The target was a RusA family crossover junction endodeoxyribonuclease from Oligoflexus, possibly a single domain of the protein.

Target sequence: MKRSPARNADRAQINVERQSVDTTKFTIPIEPEGKKEARRTRGGHVFKHPDTRKRMDEIAESICSQYQGELLRGPLQVLIVAYRSRPKSKPKAVYVDVKPDWDNISKLVCDAATQSGVLWDDDCQIVDGRSIKLYAPPGEPGWIELFVRRHPAATLSKQAAAVSTEALWDTMYVA

Starting minibinder: MSDMDRLMELVDALMALQQAPGEPDPETAAEMQALREEIERTVEKMRDAGYHGAQVMADFFLN

Co-folded model of the target and the binder:
Amino acid sequence: MKRSPARNADRAQINVERQSVDTTKFTIPIEPEGKKEARRTRGGHVFKHPDTRKRMDEIAESICSQYQGELLRGPLQVLIVAYRSRPKSKPKAVYVDVKPDWDNISKLVCDAATQSGVLWDDDCQIVDGRSIKLYAPPGEPGWIELFVRRHPAATLSKQAAAVSTEALWDTMYVA
Amino acid sequence: MSDMDRLMELVDALMALQQAPGEPDPETAAEMQALREEIERTVEKMRDAGYHGAQVMADFFLN
Repeated sequence: MKRSPARNADRAQINVERQSVDTTKFTIPIEPEGKKEARRTRGGHVFKHPDTRKRMDEIAESICSQYQGELLRGPLQVLIVAYRSRPKSKPKAVYVDVKPDWDNISKLVCDAATQSGVLWDDDCQIVDGRSIKLYAPPGEPGWIELFVRRHPAATLSKQAAAVSTEALWDTMYVA
Repeated sequence: MSDMDRLMELVDALMALQQAPGEPDPETAAEMQALREEIERTVEKMRDAGYHGAQVMADFFLN
């Protein structure tokens, strides 16, 4: 058996029957700060806070400038790691257990990726996603890392119909 | 190349080997084990430097 990582060594013969396992990483130099609330007009119309829209645009631009591949189609795995700059009051904490909320950061990043127009069609393609809030190393600014890959088992096959021990193992033992 | 870029390459390589059906032959099993050990060393280095996302990334993709 010989499976190449997709480091430009993607030969047609080698790629028969498998999806690429290459993971694409984006380093997004944007502090994962809290969203400001949506602003309302006197007529009750709601629109995105200007700071939130600017942040989304910056994230989308960062993704667009870093991505050189084809638009990703089909099921995706996505990991978002939000590194918040470390305050002096928390020299040893690992996890960020204060605002912004986990789901607000995830939504902002996924919406920005969709807005970029280059990465995926719609975040409904994300079938397996995780995000986590962490402090950056001391003295470093905050940033966001986004990891994206095609899901390796996108369709049912003879192997998938047998339901491997690894799939049961993954559901029982792996977080 | 950053430590995260190296870690990602190692993780991708191990994932590619893990996708093959059945038990790997001895040469492939040895390669997988060497990749696991290098991944662990890289994660430890990054954790010691305060980059705790390294372990999260490896765990997420390798299960």

All structures and binding effects described here were computed rather than measured, and they may be mistaken.

Round 1 introduced Q18R/Q19I in the binder's first helix. Q18 had no stable contact with the target, and Q19 only grazed target Q19, V21, R149 and P152. Predicted binding was improved, and the pair became the baseline. R18 stayed free, while I19 lay against target L156. The pose shifted, bringing binder M15 to target V21 and giving the backbone of binder F61 a hydrogen bond to target R149. A hydrophobic side chain meeting a leucine was a plausible cause, although the two substitutions were not separated.

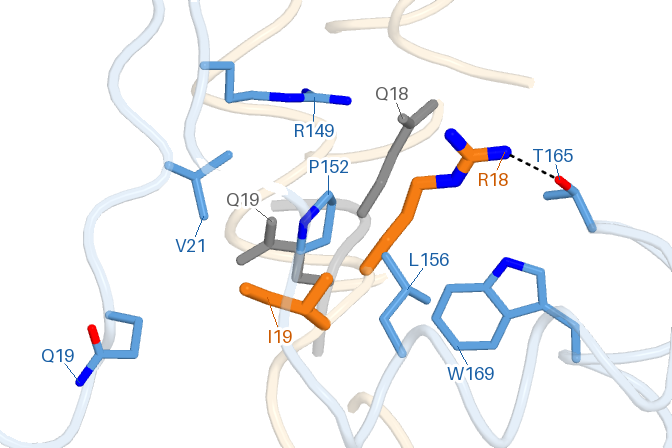
Q18R/Q19I near target V21, R149, P152 and L156, with old side chains in gray, new ones in orange and target residues in blue. In every panel, a dashed line is a polar contact in that particular model; only those that persist from model to model count as bonds in the text.

Round 2 made M15T in the same helix, where the methionine had rested on target V21 and R149. The variant was superior by the score and was carried forward. In a shifted pose, T15 kept V21, reached target P152 and formed a hydrogen bond with R149. Threonine probably suited this mixed patch because it offers a methyl group for the nonpolar residues and a hydroxyl for the arginine.

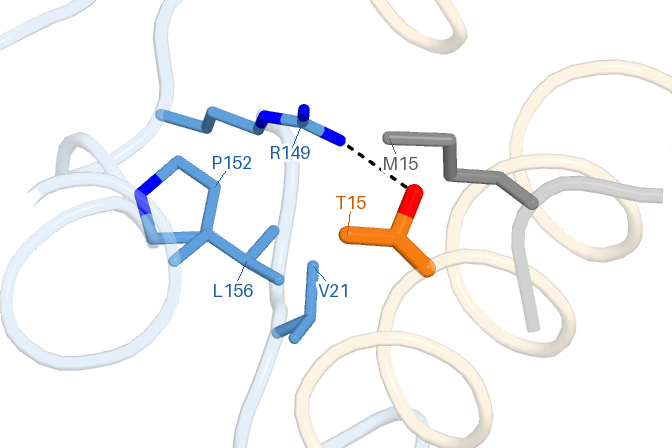
M15T with target V21, R149, P152 and L156.

Round 3 combined T15R/M57F. Binder T15 had the contacts just described, and M57, in the third helix, touched target L79 and F147. The predicted effect was negative, so the baseline stood. F57 kept the methionine's partners, but R15 lost V21, P152 and the hydrogen bond, and put a positive charge beside target R149. The backbone bond from binder F61 to R149 also disappeared. Charge repulsion was a likely cause, though this round alone could not assign the loss.

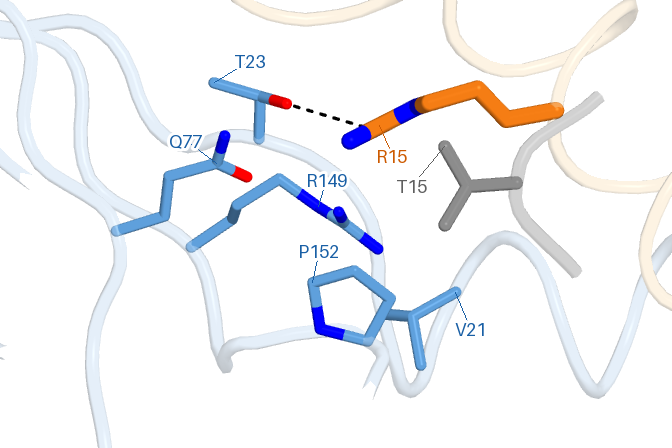
T15R beside target V21, R149 and P152.

In round 4 the substitution was F61Y, in the third helix. The phenylalanine sat among target T23, Q77, L79, F147 and R149, with its backbone bonded to R149. Predicted binding was greatly reduced, and the variant was dropped. Y61 formed hydrogen bonds with the backbone of target Q77 and F147, but lost T23, L79 and the bond to R149. The added hydroxyl apparently displaced the ring from a close fit, a cost that the new hydrogen bonds did not repay.

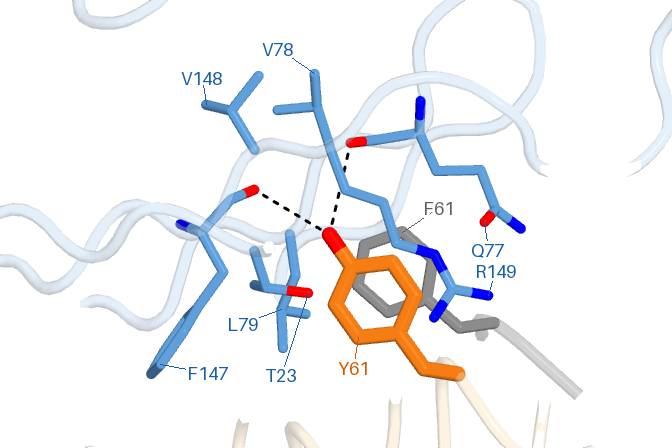
F61Y among target T23, Q77, L79, F147 and R149.

Round 5 tested R47K in the binder's second helix, where the arginine had no lasting target partner. Predicted binding was essentially unchanged, and R47 stayed. The lysine found no partner either, and exchanging positive residues away from the interface presumably gave the target little to distinguish.

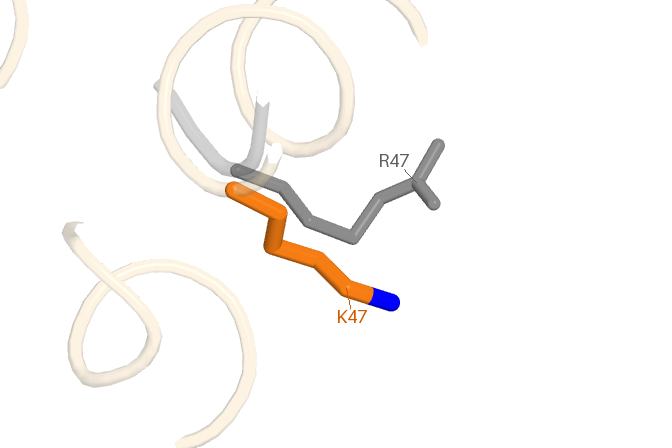
R47K, with no target residue close enough to be drawn.

Round 6 took M57F on its own, replacing the methionine that lay against target L79 and F147. This was expected to enhance affinity, and it joined the baseline. F57 retained both partners and added target T23, while binder M4 lost touch with target K25. The broad, rigid ring probably covered this hydrophobic part of the target's strands more fully. The result also pointed to T15R as the harmful substitution in round 3.

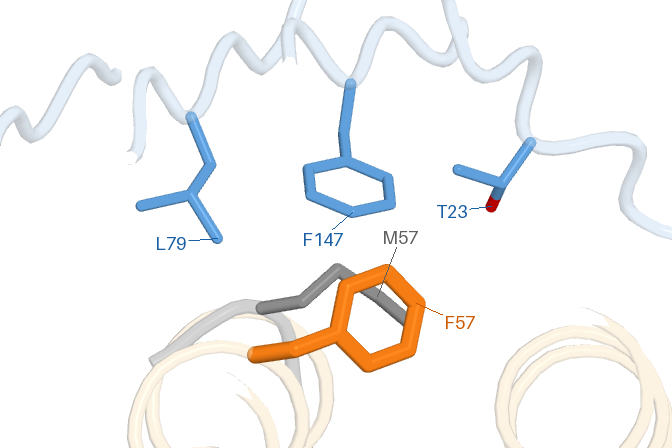
M57F with target T23, L79 and F147.

Round 7 made E23A in the loop after the binder's first helix, where the glutamate had no regular contact with the target. The predicted effect was neutral, and the substitution was not kept. Although the pose moved, A23 also remained unengaged, suggesting that the acidic group had contributed little.

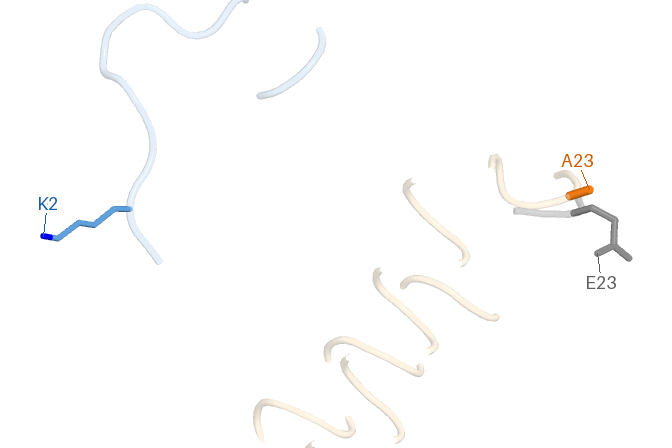
E23A with target K2.

Round 8 paired G22M/F60S. G22, in the same loop, had no persistent target contact, whereas F60 in the third helix spanned target Q77, V78, L79, D128, G129 and R130. The variant was far inferior by the score and was discarded. M22 engaged nothing, and S60 made only hydrogen bonds, one through its backbone to Q77 and another to R130. Binder M4 regained target K25 and binder I19 met target R18, but binder D12 left target V21, and binder T15 lost target R149 and P152. Removing the large ring seemed the likelier cause, although the loop substitution could have contributed.

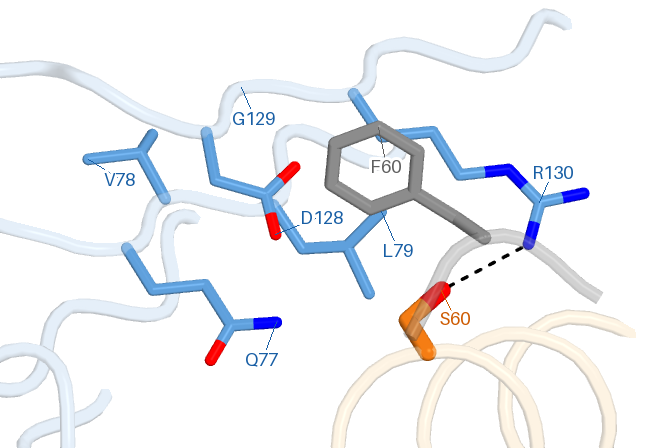
F60S over target Q77, V78, L79, D128, G129 and R130.

Round 9 tried E23I at the binder loop position whose glutamate had no target partner. Predicted binding stayed about level, and the baseline was retained. Isoleucine made no stable contact either, so its hydrophobic bulk apparently had no target surface to cover.

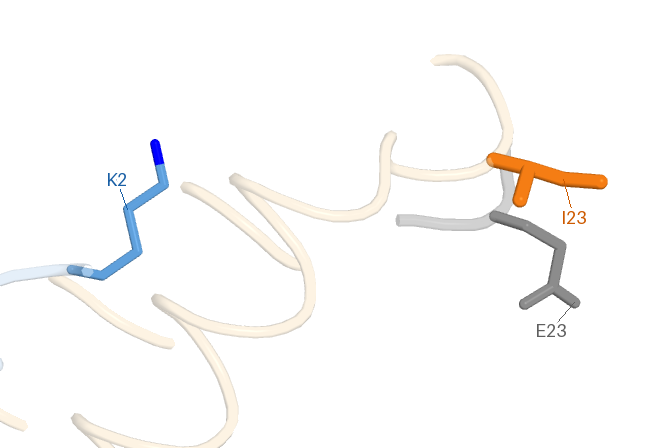
E23I with target K2.

Round 10 brought A16Q/E23D. Binder A16, in the first helix, only brushed target V21, and E23 was unengaged. The pair had no clear predicted effect and was left out. Q16 made firmer contact with V21, while D23 remained free. Binder T15 already lay against that valine, so a polar side chain at its edge may have added little.

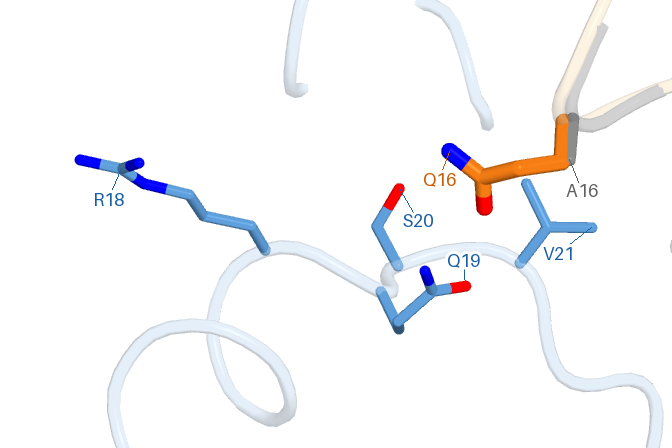
A16Q near target R18, Q19, S20 and V21.

In round 11, I19M replaced the binder isoleucine that leaned on target L156. Predicted binding was about the same, and I19 was kept. M19 reached target V21 and P152 as well as L156. Its wider reach may have been offset by the cost of ordering a more flexible side chain.

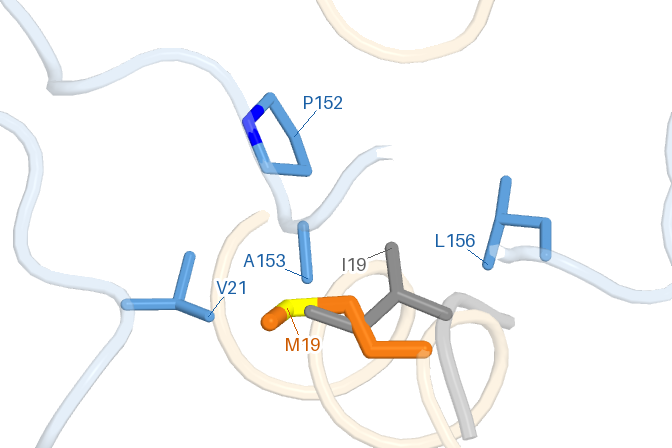
I19M with target V21, P152 and L156, the old binder laid onto the new pose.

Round 12 tested F60E, at the binder ring that covered target Q77 to L79 and D128 to R130. It was expected to reduce affinity sharply and was rejected. The complex could not be modelled with confidence, so no new contacts could be assigned. Glutamate would remove the aromatic surface and could bring a negative charge near target D128, which the neighboring R130 apparently could not make up for.

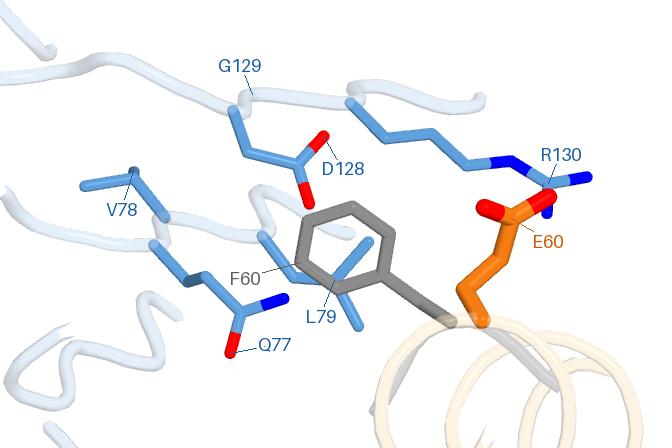
F60E with target Q77 to L79 and D128 to R130, the variant laid onto the earlier design's pose.

Round 13 introduced M4Q/G50S. M4, early in the binder's first helix, touched target F147, and G50, in the loop before the third helix, skimmed target Y135, A136 and P137. The predicted effect was strongly negative, and neither was adopted. Q4 left F147 for a hydrogen bond with target E145, and S50 lay against P137. As the pose shifted, binder M8, D12 and T15 lost target T24, V21 and P152, respectively. Either the loss of a hydrophobic contact or the removal of a glycine from the turn could have been responsible.

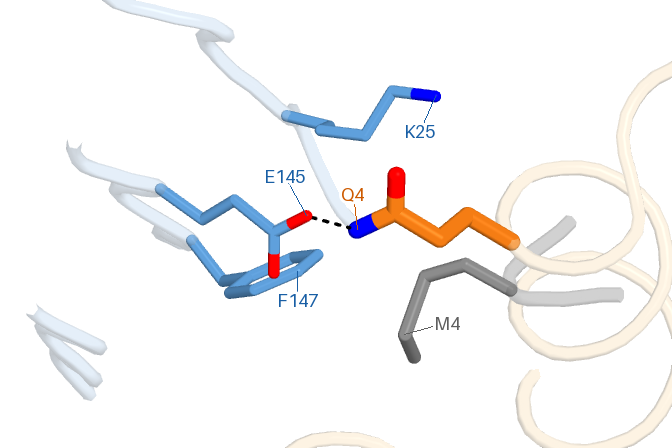
M4Q with target K25, E145 and F147.

Round 14 made H52V at the start of the binder's third helix, where histidine contacted target V94. Predicted binding was reduced, so H52 remained. Valine kept V94 and added target L134, but the pose changed and binder Y51 no longer lay against target E140. The branched side chain may have unsettled the helix start and the neighboring tyrosine enough to outweigh its extra contact.

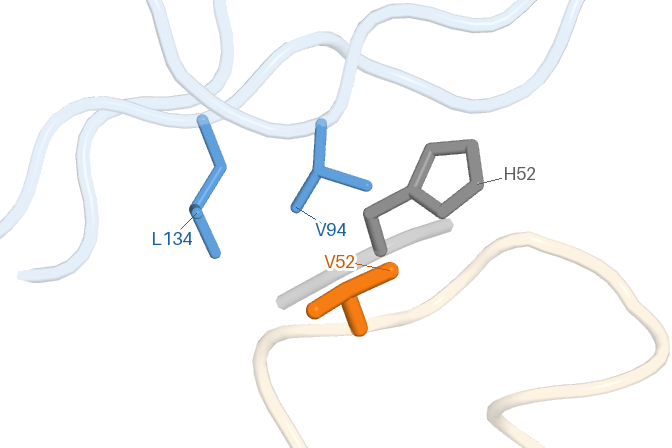
H52V with target V94 and L134.

Round 15 combined P21V/E23R, at two binder loop positions without stable target contacts. The variant was roughly equal by the score and was not carried forward. V21 of the binder met target D10 and I14, while R23 stayed free. Binder A16 gained target E17 and R18, and binder L17 gained target I14, but binder T15 lost target P152. The new contacts all involved the target's N-terminal stretch, which may have been too mobile to offer much support.

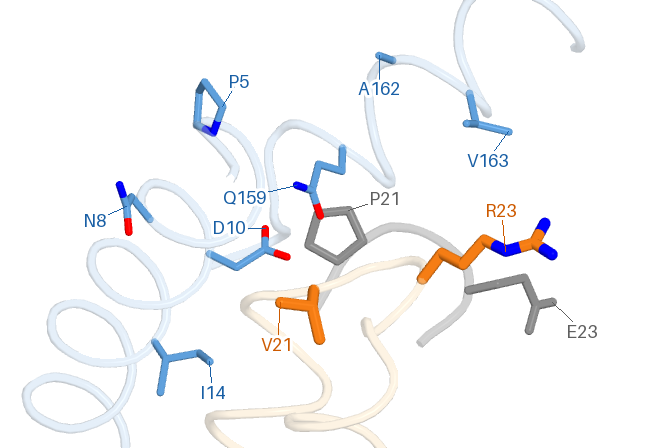
P21V/E23R with nearby target residues, including D10 and I14.

In round 16 the substitution was F61I. In the current baseline, this binder ring touched target Q77, L79, F147 and R149, and its backbone bonded to R149. A large reduction in affinity was expected, and F61 was retained. I61 kept only its contact and backbone bond with R149. In the shifted pose, binder M4 regained target K25 and binder T15 lost target P152. Taken with F61Y, this suggested that the site needed the shape of phenylalanine, since neither a smaller hydrophobic residue nor a hydroxylated ring maintained contact with L79.

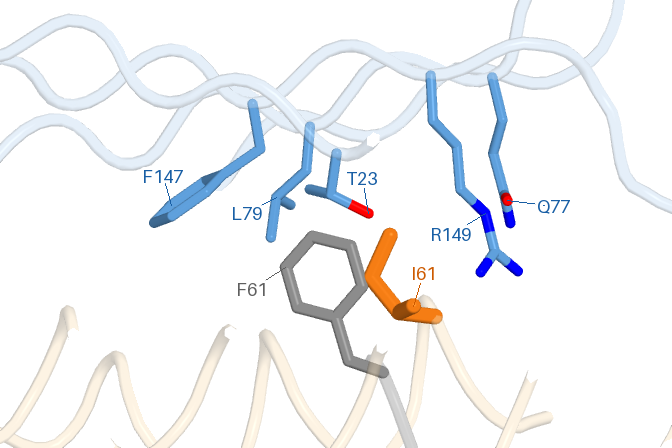
F61I among target T23, Q77, L79, F147 and R149.

Round 17 paired I19V/F57L. Binder I19 contacted target L156, and binder F57 lay across target T23, L79 and F147. The variant was inferior by the score and was set aside. The pose moved, with V19 still on L156 and L57 on L79 and F147 but no longer on T23. That loss fitted the earlier advantage of phenylalanine over methionine, although the smaller residue at position 19 might have shared the cost.

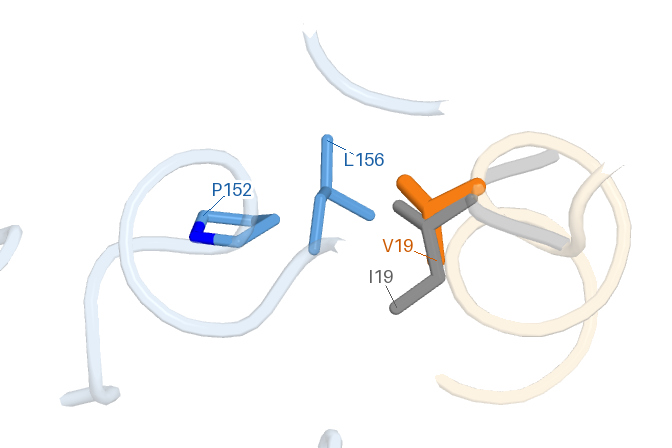
I19V with target P152 and L156, the old binder laid onto the new pose.

Round 18 tested A20L just past the binder's first helix, where alanine had no settled target contact. Predicted binding showed no real change, and A20 stayed. L20 reached target E17, and binder A16 settled against target V21. These peripheral contacts probably buried too little hydrophobic surface to matter.

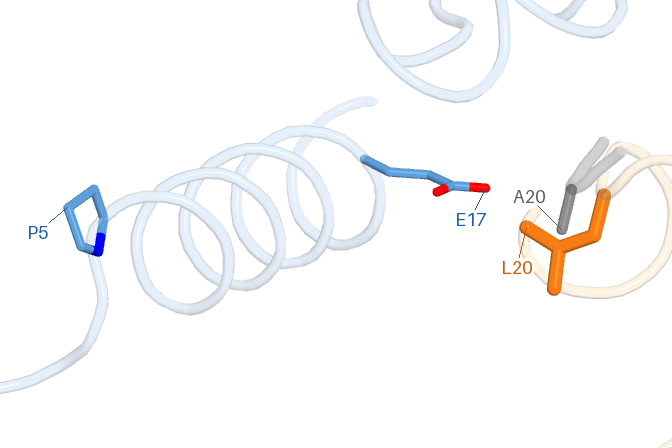
A20L with target P5 and E17.

Round 19 made F60S alone, again replacing the binder ring over target Q77 to L79 and D128 to R130. Predicted binding was severely reduced, and the baseline stood. No reliable binding arrangement emerged for the variant. Serine at this position was therefore sufficient for a loss as large in kind as that of round 8. With glutamate also disfavored, the likely requirement was broad nonpolar coverage of these strands.

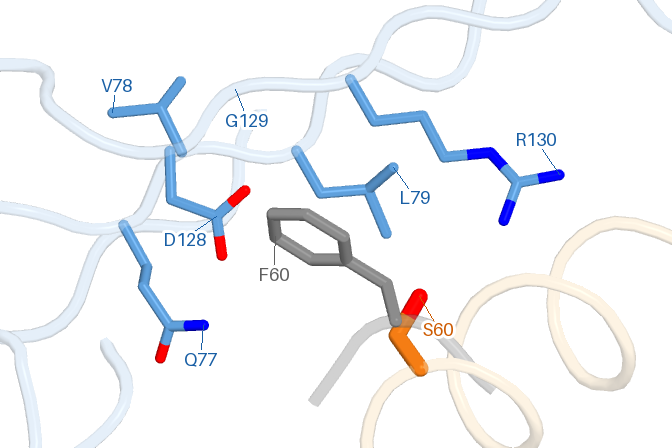
F60S with target Q77 to L79 and D128 to R130, the variant laid onto the earlier design's pose.

The best design overall came from round 6 and carried M15T/Q18R/Q19I/M57F. It was far superior to the starting design by the score, and its interface was predicted with confidence.

Final minibinder: MSDMDRLMELVDALTALRIAPGEPDPETAAEMQALREEIERTVEKMRDAGYHGAQVFADFFLN

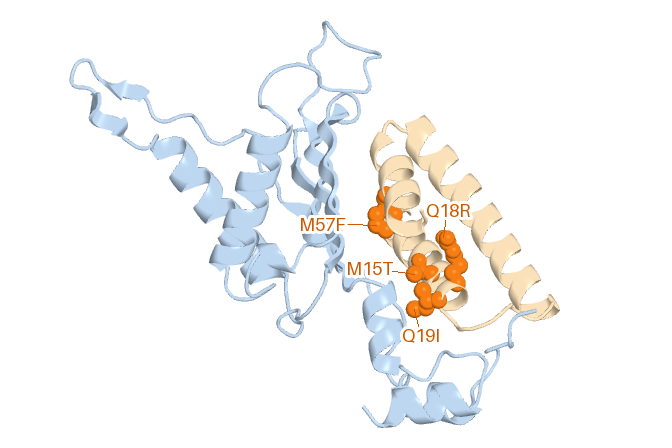
The final complex, with the target in pale blue, the binder in pale orange and side chains that differ from the start as orange spheres.

The predictions favored a binder that laid phenylalanines from its third helix across the target's strands: F57 on T23, L79 and F147, F60 over Q77 to L79 and D128 to R130, and F61 between Q77, L79, F147 and R149. In the first helix, they favored a small hydroxyl-bearing residue at position 15 to bond with target R149, and appeared to favor a hydrophobic one at position 19, isoleucine or methionine, against target L156. Histidine was preferred to valine at binder position 52, and M4 and G50 were best retained, although they were only tested together.

Other binder residues supported the modelled interface but were never varied. D5 formed a salt bridge with target K25, M8 covered target T23 to K25 and F147, and D12 bonded to target T23. Y51 bonded to target E140, the backbone of G53 bonded to target Y83, and V56 touched target L79 and I132.

The predictions disfavored small polar or acidic residues at binder position 60, tyrosine or isoleucine at 61, and a positive charge at 15 beside target R149. Substitutions at binder positions 16, 20, 21, 23 and 47 offered no predicted gain, even when they added contacts. What the predictions rewarded was close aromatic coverage of the surface around target L79 and F147, together with hydrogen bonds to target R149.